User: My target is a NusB/RsmB/TIM44 domain-containing protein from Gammaproteobacteria: MKNLSKFKDKVNARNLLVQAMYEFSFGHNSAQEIEKSFIKNFTKTKVDYIFFKNIFRYLTKSYAQLKENIYESAEFELFGIKTIEIMEENIMLIALAESKFEETPKTIIIDESVRLAKKFGGDNSYKFVNASLEKILESYK

The starting design is a 63-residue minibinder: SKEKLRKVEALKKDFYKYLRKYNKYIEKLANDGNVSDEDVEGERIIAEEIKEYVERVFEKVAQ

In silico complex, binder last:
């Protein structure tokens, strides 16, 4: 909790990324339209929009590949599931994109992803997200 | 299309479930002695912005 205020603009950017990816999954608006709309409409709180744009652009450009990486490596058998909830998927997509594009330490990426899963996921989503990202990000250098 | 509209309605139902979860998280923050009122208010503001924005998206997709 105390660390929340230190990097609040990036924490807020990650919150918005979850929602931008949620809209992207509708398949209605283009990535470019969604990006412009979020920048225009989310002006009341401090948001690191450079961080937001960099991750969103990489993520939507690489969407199919990142999604494939998640589904190949997520802990389906350990958790006895066949599908990933949309918010869990979006949180993991954001984590993978951040790990590739930003210099954020993997431990911080996982901790922030767990926090997002506690906000937006189901009661046990954070356990699944944590275990899956530990496995997936271990192979990323 | 009618299939797209059904998909959107399912996503809308899930969104309100997730929004209730987020509001519950904010309530927990408000009761945490280590979290400032400013930080709690920041979460409330962005939660309301998210709700308003996504509801507008649902309206557009339904048209």
């Amino acid at each position: 909790m105390k660390n929340l205020s230190k990097f609040k603009d990036k924490v807020n950017a990650r919150n918005l990324l979850v929602q931008a990816m949620y809209e992207f999954s509708f398949g209605h608006n283009s990535a470019q339209e969604i990006e412009k709309s979020f920048i225009k409409n989310f002006t009341k709180t401090k948001v690191d929009y450079i961080f937001f744009k960099n991750i969103f652009r990489y993520l939507t450009k690489s969407y199919a590949q990142l999604k494939e990486n998640i589904y190949e490596s997520a802990e389906f058998e350990l958790f006895g599931i066949k599908t990933i909830e949309i918010m869990e998927e979006n949180i993991m997509l954001i984590a993978l994109a951040e790990s590739k594009f930003e210099e954020t330490p993997k431990t911080i990426i996982i901790d922030e992803s767990v926090r997002l899963a506690k906000k937006f996921g189901g009661d046990n989503s954070y356990k699944f997200v944590n275990a899956s990202l530990e496995k997936i990000l271990e192979s990323y250098k | 299309s009618k299939e797209k509209l059904r998909k959107v309605e399912a996503l809308k139902k899930d969104f309100y479930k997730y929004l209730r979860k987020y509001n519950k998280y904010i309530e927990k923050l408000a009761n945490d002695g280590n979290v400032s009122d400013e930080d709690v208010e920041g979460e409330r503001i962005i939660a309301e912005e998210i709700k308003e924005y996504v509801e507008r998206v649902f309206e557009k997709v339904a048209q």

How does it sit on the target?

Model: It uses two helices. On the first, binder L11 and F15 meet target F26 and Y22, while binder Y22 and Y25 lie against target K119. On the second, binder E43 forms a salt bridge with that lysine, and binder Y53 nestles among target E23, F38 and F42. These structures, and every verdict on whether binding rises, falls or holds, are computed rather than measured. The reference is the best design so far, initially this one.

User: Would the binder mutations Y18H+I46E be a gain or a loss for binding?

Model: Neither one, by prediction. Binder H18 keeps target M87 and trades I86 for Y22 and F120. Binder E46 gives up target N12 and T45 for a hydrogen bond to N15 and a salt bridge with K119. The exchanges may balance, and the reference stays.

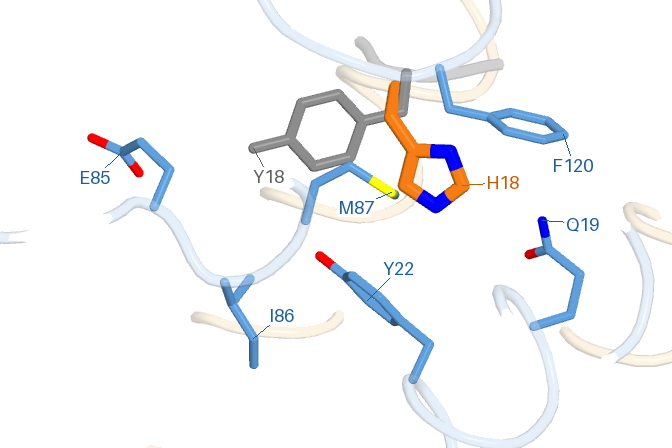
Y18H near target Y22, I86, M87 and F120, with the old side chain gray, the new one orange and target residues blue. Only one of the repeated predictions is pictured each time, with dashes for its possible hydrogen bonds; only those that persist from model to model count as bonds in the text.

User: Evaluate Y25Q+E43Y against the reference.

Model: It is predicted to underperform by far. Binder Y25 and E43 both engage target K119 in the reference, one by packing and one by charge. The variant cannot be placed reliably, so losing hold of that lysine is only an inference.

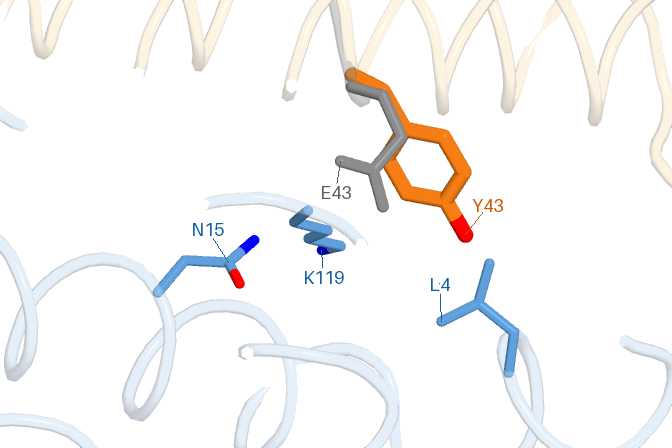
E43Y, overlaid on the reference pose, near target N15 and K119.

User: Would K4R+Y53N hurt the binder's grip?

Model: Yes, it is expected to weaken binding. Binder K4 has no lasting contact, but Y53 hydrogen-bonds to target E23 and rests against S37, F38, N41 and F42. Asparagine is probably too small to cover that surface, though the variant's placement is uncertain and neither mutation is tested alone.

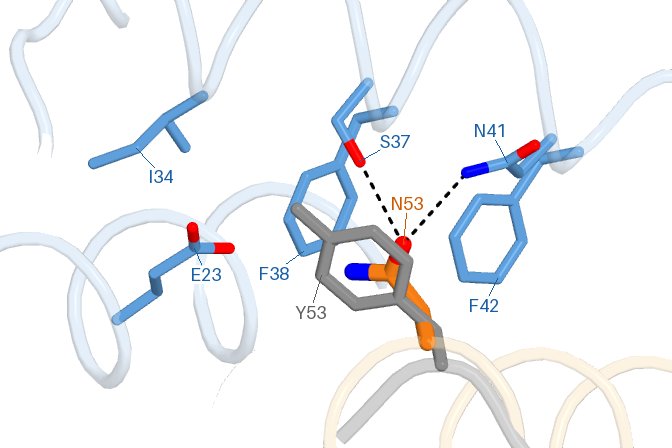
Y53N among target E23, S37, F38, N41 and F42.

User: Does L29V+I50A make the binder stickier?

Model: No, less sticky in the prediction. Binder L29 makes no consistent contact, whereas I50 sits against target Q19 and F42. Alanine could leave a gap there, but there is no dependable arrangement to confirm it.

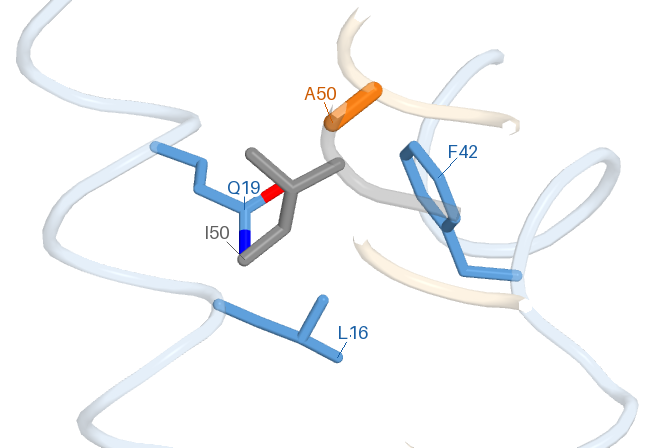
I50A beside target L16, Q19 and F42.

User: Is binding preserved with G42N+E49F?

Model: No, predicted binding is reduced. Binder G42 only grazes target T45, while binder E49 hydrogen-bonds to the backbone of target T43 and K44. A phenyl ring cannot make those bonds, which may contribute, although how this design docks is unclear.

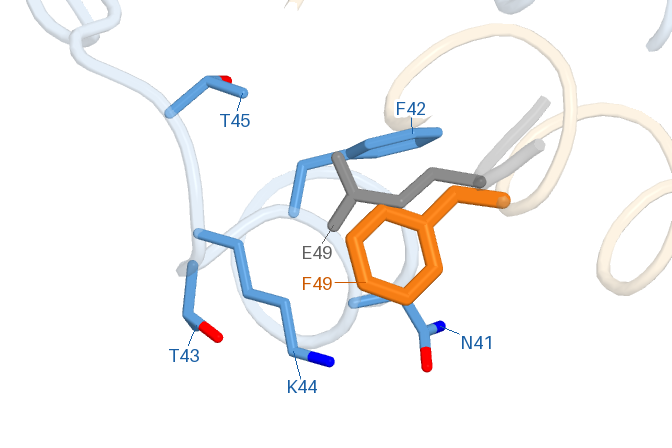
E49F beside target F42, T43 and K44.

User: Tell me plainly whether K60E+V61M helps or harms.

Model: It helps predicted binding greatly, and this design becomes the reference. Binder V61 touches target H28, and the longer, flexible M61 reaches target F26 too. Binder E60 brushes target H28 and N29, where lysine had no steady partner, and binder K7 gains a hydrogen bond to the target F26 backbone. Better coverage of F26 is a plausible reason, but the mutations share the credit.

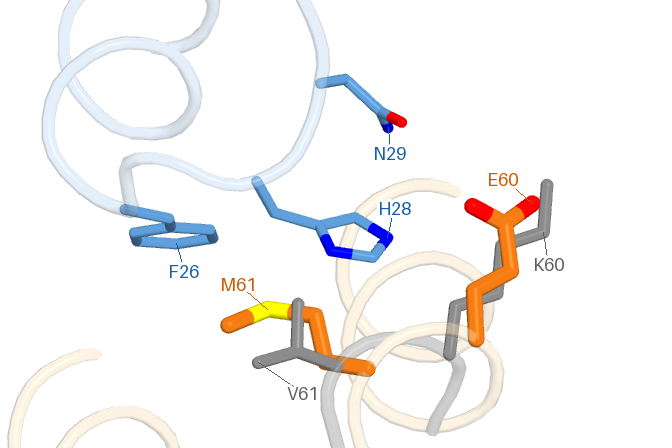
K60E+V61M near target F26, H28 and N29.

User: Would E43F+I45L be a gain or a loss?

Model: A large predicted loss, with no trustworthy placement. Phenylalanine removes the charge that pairs binder E43 with target K119, and leucine reshapes the side chain lying on target K44 and T45. Either could contribute.

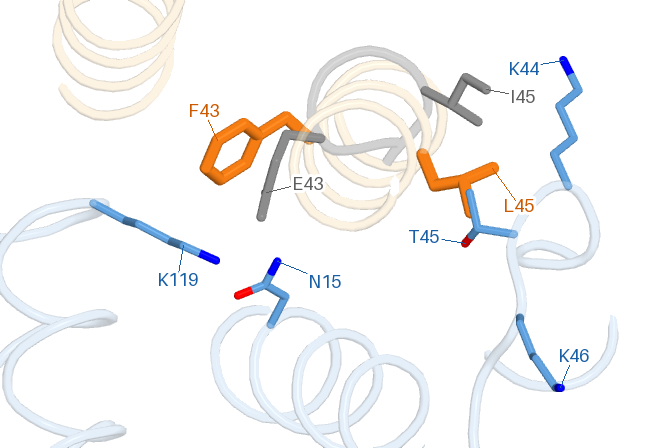
E43F+I45L, overlaid on the reference pose, near target K44, T45 and K119.

User: How does Y18F+I45H compare with the reference?

Model: It probably underperforms, according to the prediction. Binder Y18 touches target Y22, I86 and M87, whereas F18 touches M87 and F120. Binder H45 keeps target K44 but loses T45, and binder E49 loses its hydrogen bonds to the same target loop. A looser hold on that loop may be part of the cost.

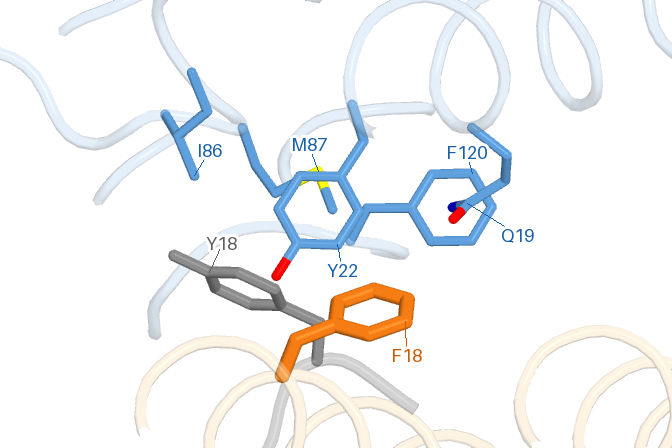
Y18F near target Y22, I86, M87 and F120.

User: Would Y25E+E43Y hurt the grip?

Model: Yes, modelled binding weakens sharply. Binder Y25 lies along target K118 and K119, and binder E43 pairs with K119. Offering an acid at position 25 apparently cannot replace that combination, though the variant's geometry is unresolved.

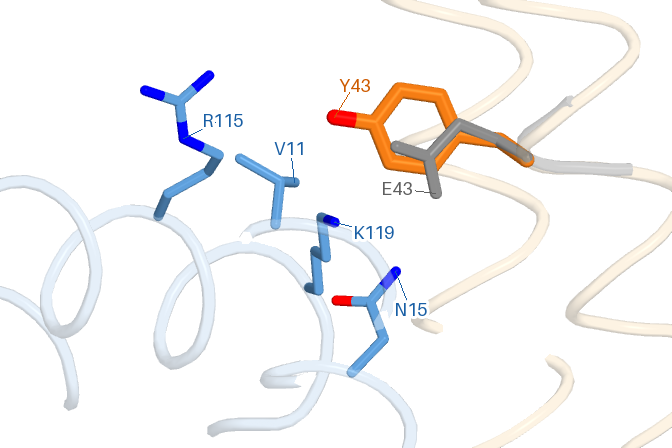
E43Y, overlaid on the reference pose, near target N15, R115 and K119.

User: Does V57A+E60G make it stickier?

Model: No, it is predicted to be far less sticky. Alanine trims binder V57, which rests on target E23 and F26. Binder E60 makes only glancing contact, but glycine can destabilize a helix. Both explanations are tentative, since no reliable complex emerges.

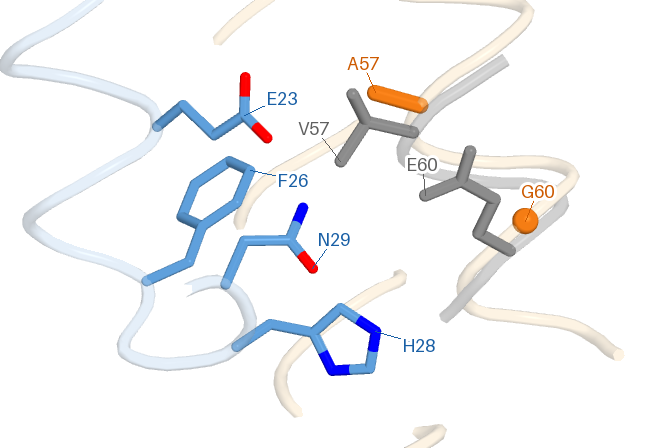
V57A+E60G near target E23, F26, H28 and N29.

User: Is binding preserved with K7Y+V54F?

Model: Preserved and greatly improved, by prediction, so this is the new reference. Binder Y7 keeps the lysine's hydrogen bond to the target F26 backbone. Binder V54 has no stable contact, while F54 reaches target Q19, Y22, E23 and F26. The larger ring seems to fill unused space, though its effect is not isolated from K7Y.

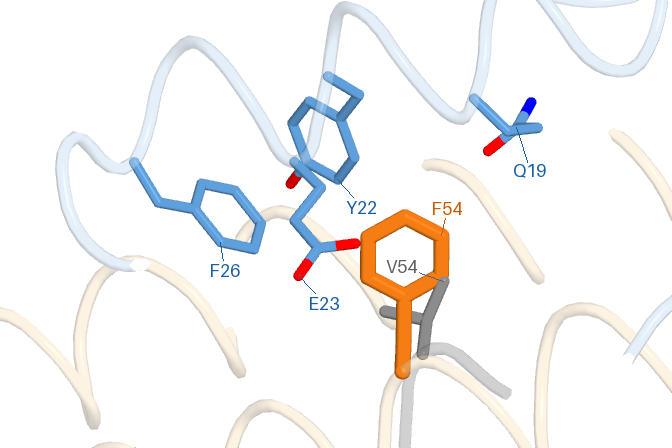
V54F among target Q19, Y22, E23 and F26.

User: Plainly, does L11F+F58M help or harm?

Model: It harms computed binding severely. Binder F11 touches target Y22 as well as F26, but binder M58 loses the old ring's contact with F26, as do binder F54, V57 and M61. The pair appears to disrupt the hydrophobic cluster around that target ring.

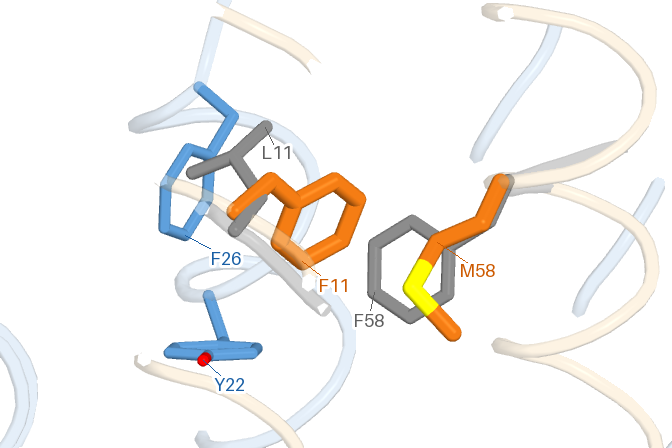
L11F+F58M beside target Y22 and F26.

User: Would E49Q+R56S be a gain or a loss?

Model: Neither one is predicted, so the reference stands. Binder Q49 still lies on target F42 and K44, and hydrogen-bonds to the backbone of N41 instead of T43 and K44. Binder S56 drops the arginine's bond to target N41. The new backbone bond may compensate.

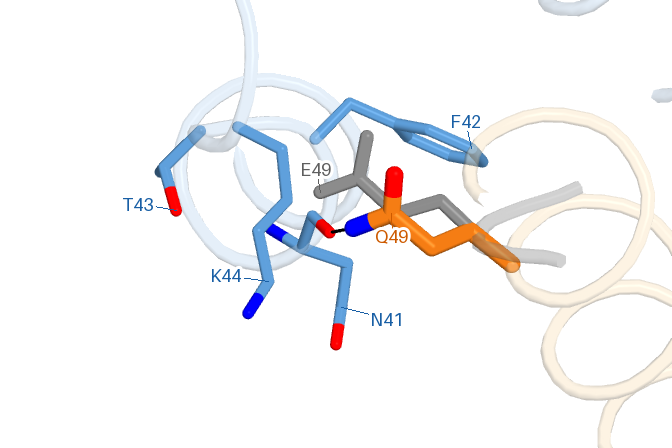
E49Q beside target N41, F42, T43 and K44.

User: Evaluate K21R+I46M against the reference.

Model: It is predicted to outperform the reference, and replaces it. Binder K21 touches only target G121, while R21 adds a salt bridge with target E85, plus packing and a backbone hydrogen bond with F120. Binder M46 leaves target T45 for N12, N15 and L16. Longer reach at either position could explain the gain.

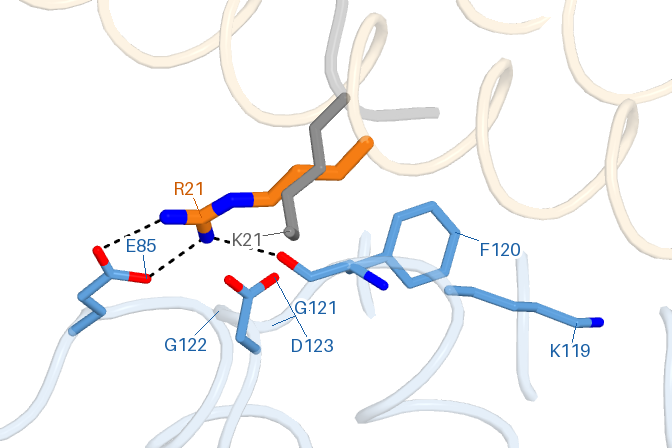
K21R near target E85, F120 and G121.

User: Would L11I+E49N hurt the grip?

Model: No, binding is expected to hold steady, and the reference is unchanged. Binder I11 keeps leucine's contacts with target Y22 and F26. Binder N49 lets go of target T43 and K44, but retains F42 and bonds to the N41 backbone. A neutral amide again seems adequate here.

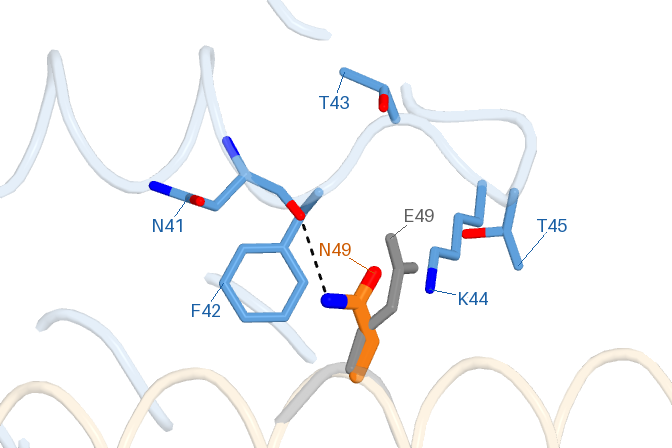
E49N beside target N41, F42, T43 and K44.

User: Does Y22L+F54D make the binder stickier?

Model: No, far less sticky as modelled. Binder L22 still meets target K119 and F120, without the backbone hydrogen bond to K119. Binder D54 merely skims target Q19 and Y22, losing E23 and F26. Replacing a well-packed ring with an acid near target E23 is probably costly, though Y22L may contribute.

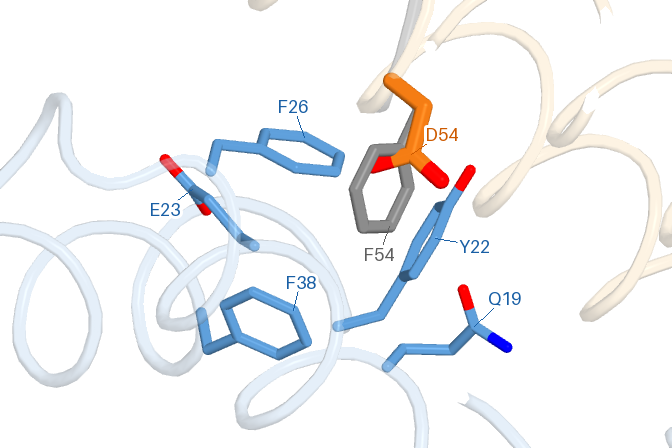
F54D among target Q19, Y22, E23 and F26.

User: Is binding preserved with E49F+F54T?

Model: No, it is predicted to drop steeply. Binder position 49 loses the polar group that bonds to the target T43 and K44 backbone, and position 54 loses the ring spanning target Q19 to F26. Both plausibly matter, but the variant has no convincing pose to inspect.

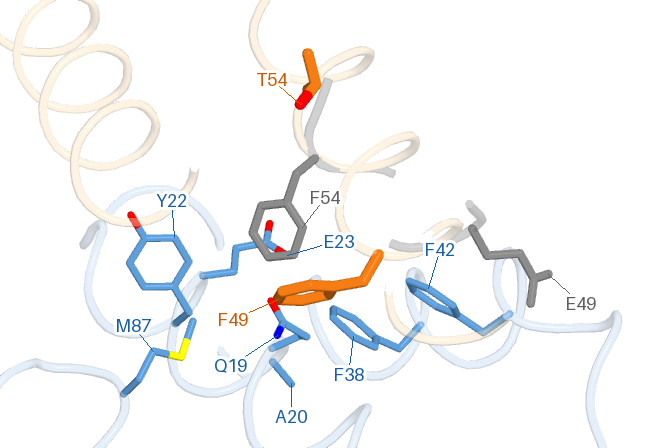
E49F+F54T, overlaid on the reference pose, near target Q19, Y22, E23 and F42.

User: Tell me plainly whether Y18R+R21D helps or harms.

Model: Neither, really, in the prediction, so it is not carried forward. Binder R18 keeps target Y22 and M87 but loses I86. Binder D21 gives up target E85, F120 and G121, while binder D14 and F15 gain hydrogen bonds to target Y22. The contacts don't fully explain why the losses cost so little.

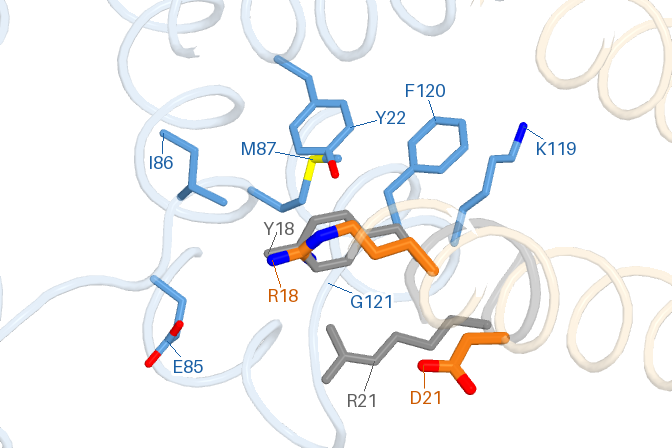
Y18R+R21D near target Y22, E85, M87 and F120.

User: Would L11R+Y22E be a gain or a loss?

Model: Neither one, as computed, and the reference stays. Binder R11 keeps leucine's contacts with target Y22 and F26, perhaps packing through its aliphatic stem. Binder E22 preserves the tyrosine's contacts with target K119 and F120 and adds a salt bridge to K119. Lost packing by binder R21 and M46 may offset that.

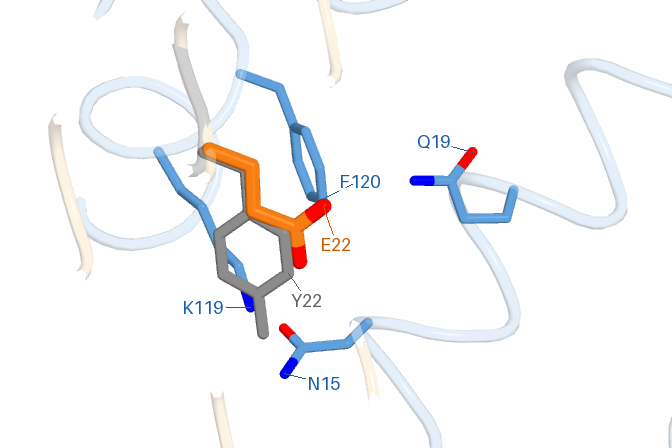
Binder Y22E near target K119 and F120.

User: Which design is best overall?

Model: The one carrying K7Y+K21R+I46M+V54F+K60E+V61M. It is predicted to bind far better than the start, with a confidently modelled interface.

Its sequence is: SKEKLRYVEALKKDFYKYLRRYNKYIEKLANDGNVSDEDVEGERIMAEEIKEYFERVFEEMAQ

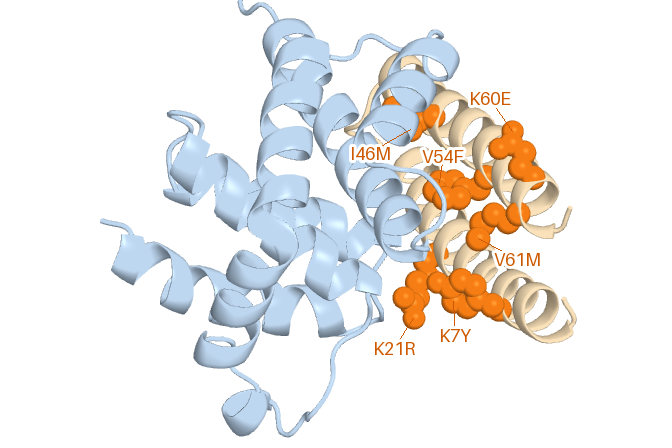
The whole final complex, with the target pale blue, the binder pale orange and side chains that differ from the start as orange spheres.

User: What does this target want from a binder?

Model: The predictions favor hydrophobic coverage around target F26: an aromatic ring at binder position 54, supported by V57, F58 and M61. They also favor binder Y53 and I50 against target F42, and an acid at binder position 43 with tyrosine at 25 against target K119. Binder position 49 suits a polar side chain that can bond to the target backbone, whether glutamate, glutamine or asparagine. Binder R21 and M46 help as a pair, although positions 11, 18, 21, 22 and 46 each tolerate some substitutions.

Because the mutations come in pairs, individual roles remain inferences. With that limit, the predictions argue against shrinking binder residues 50, 53, 54 or 57, putting aromatic rings at 43 or 49, or disturbing the cluster around target F26.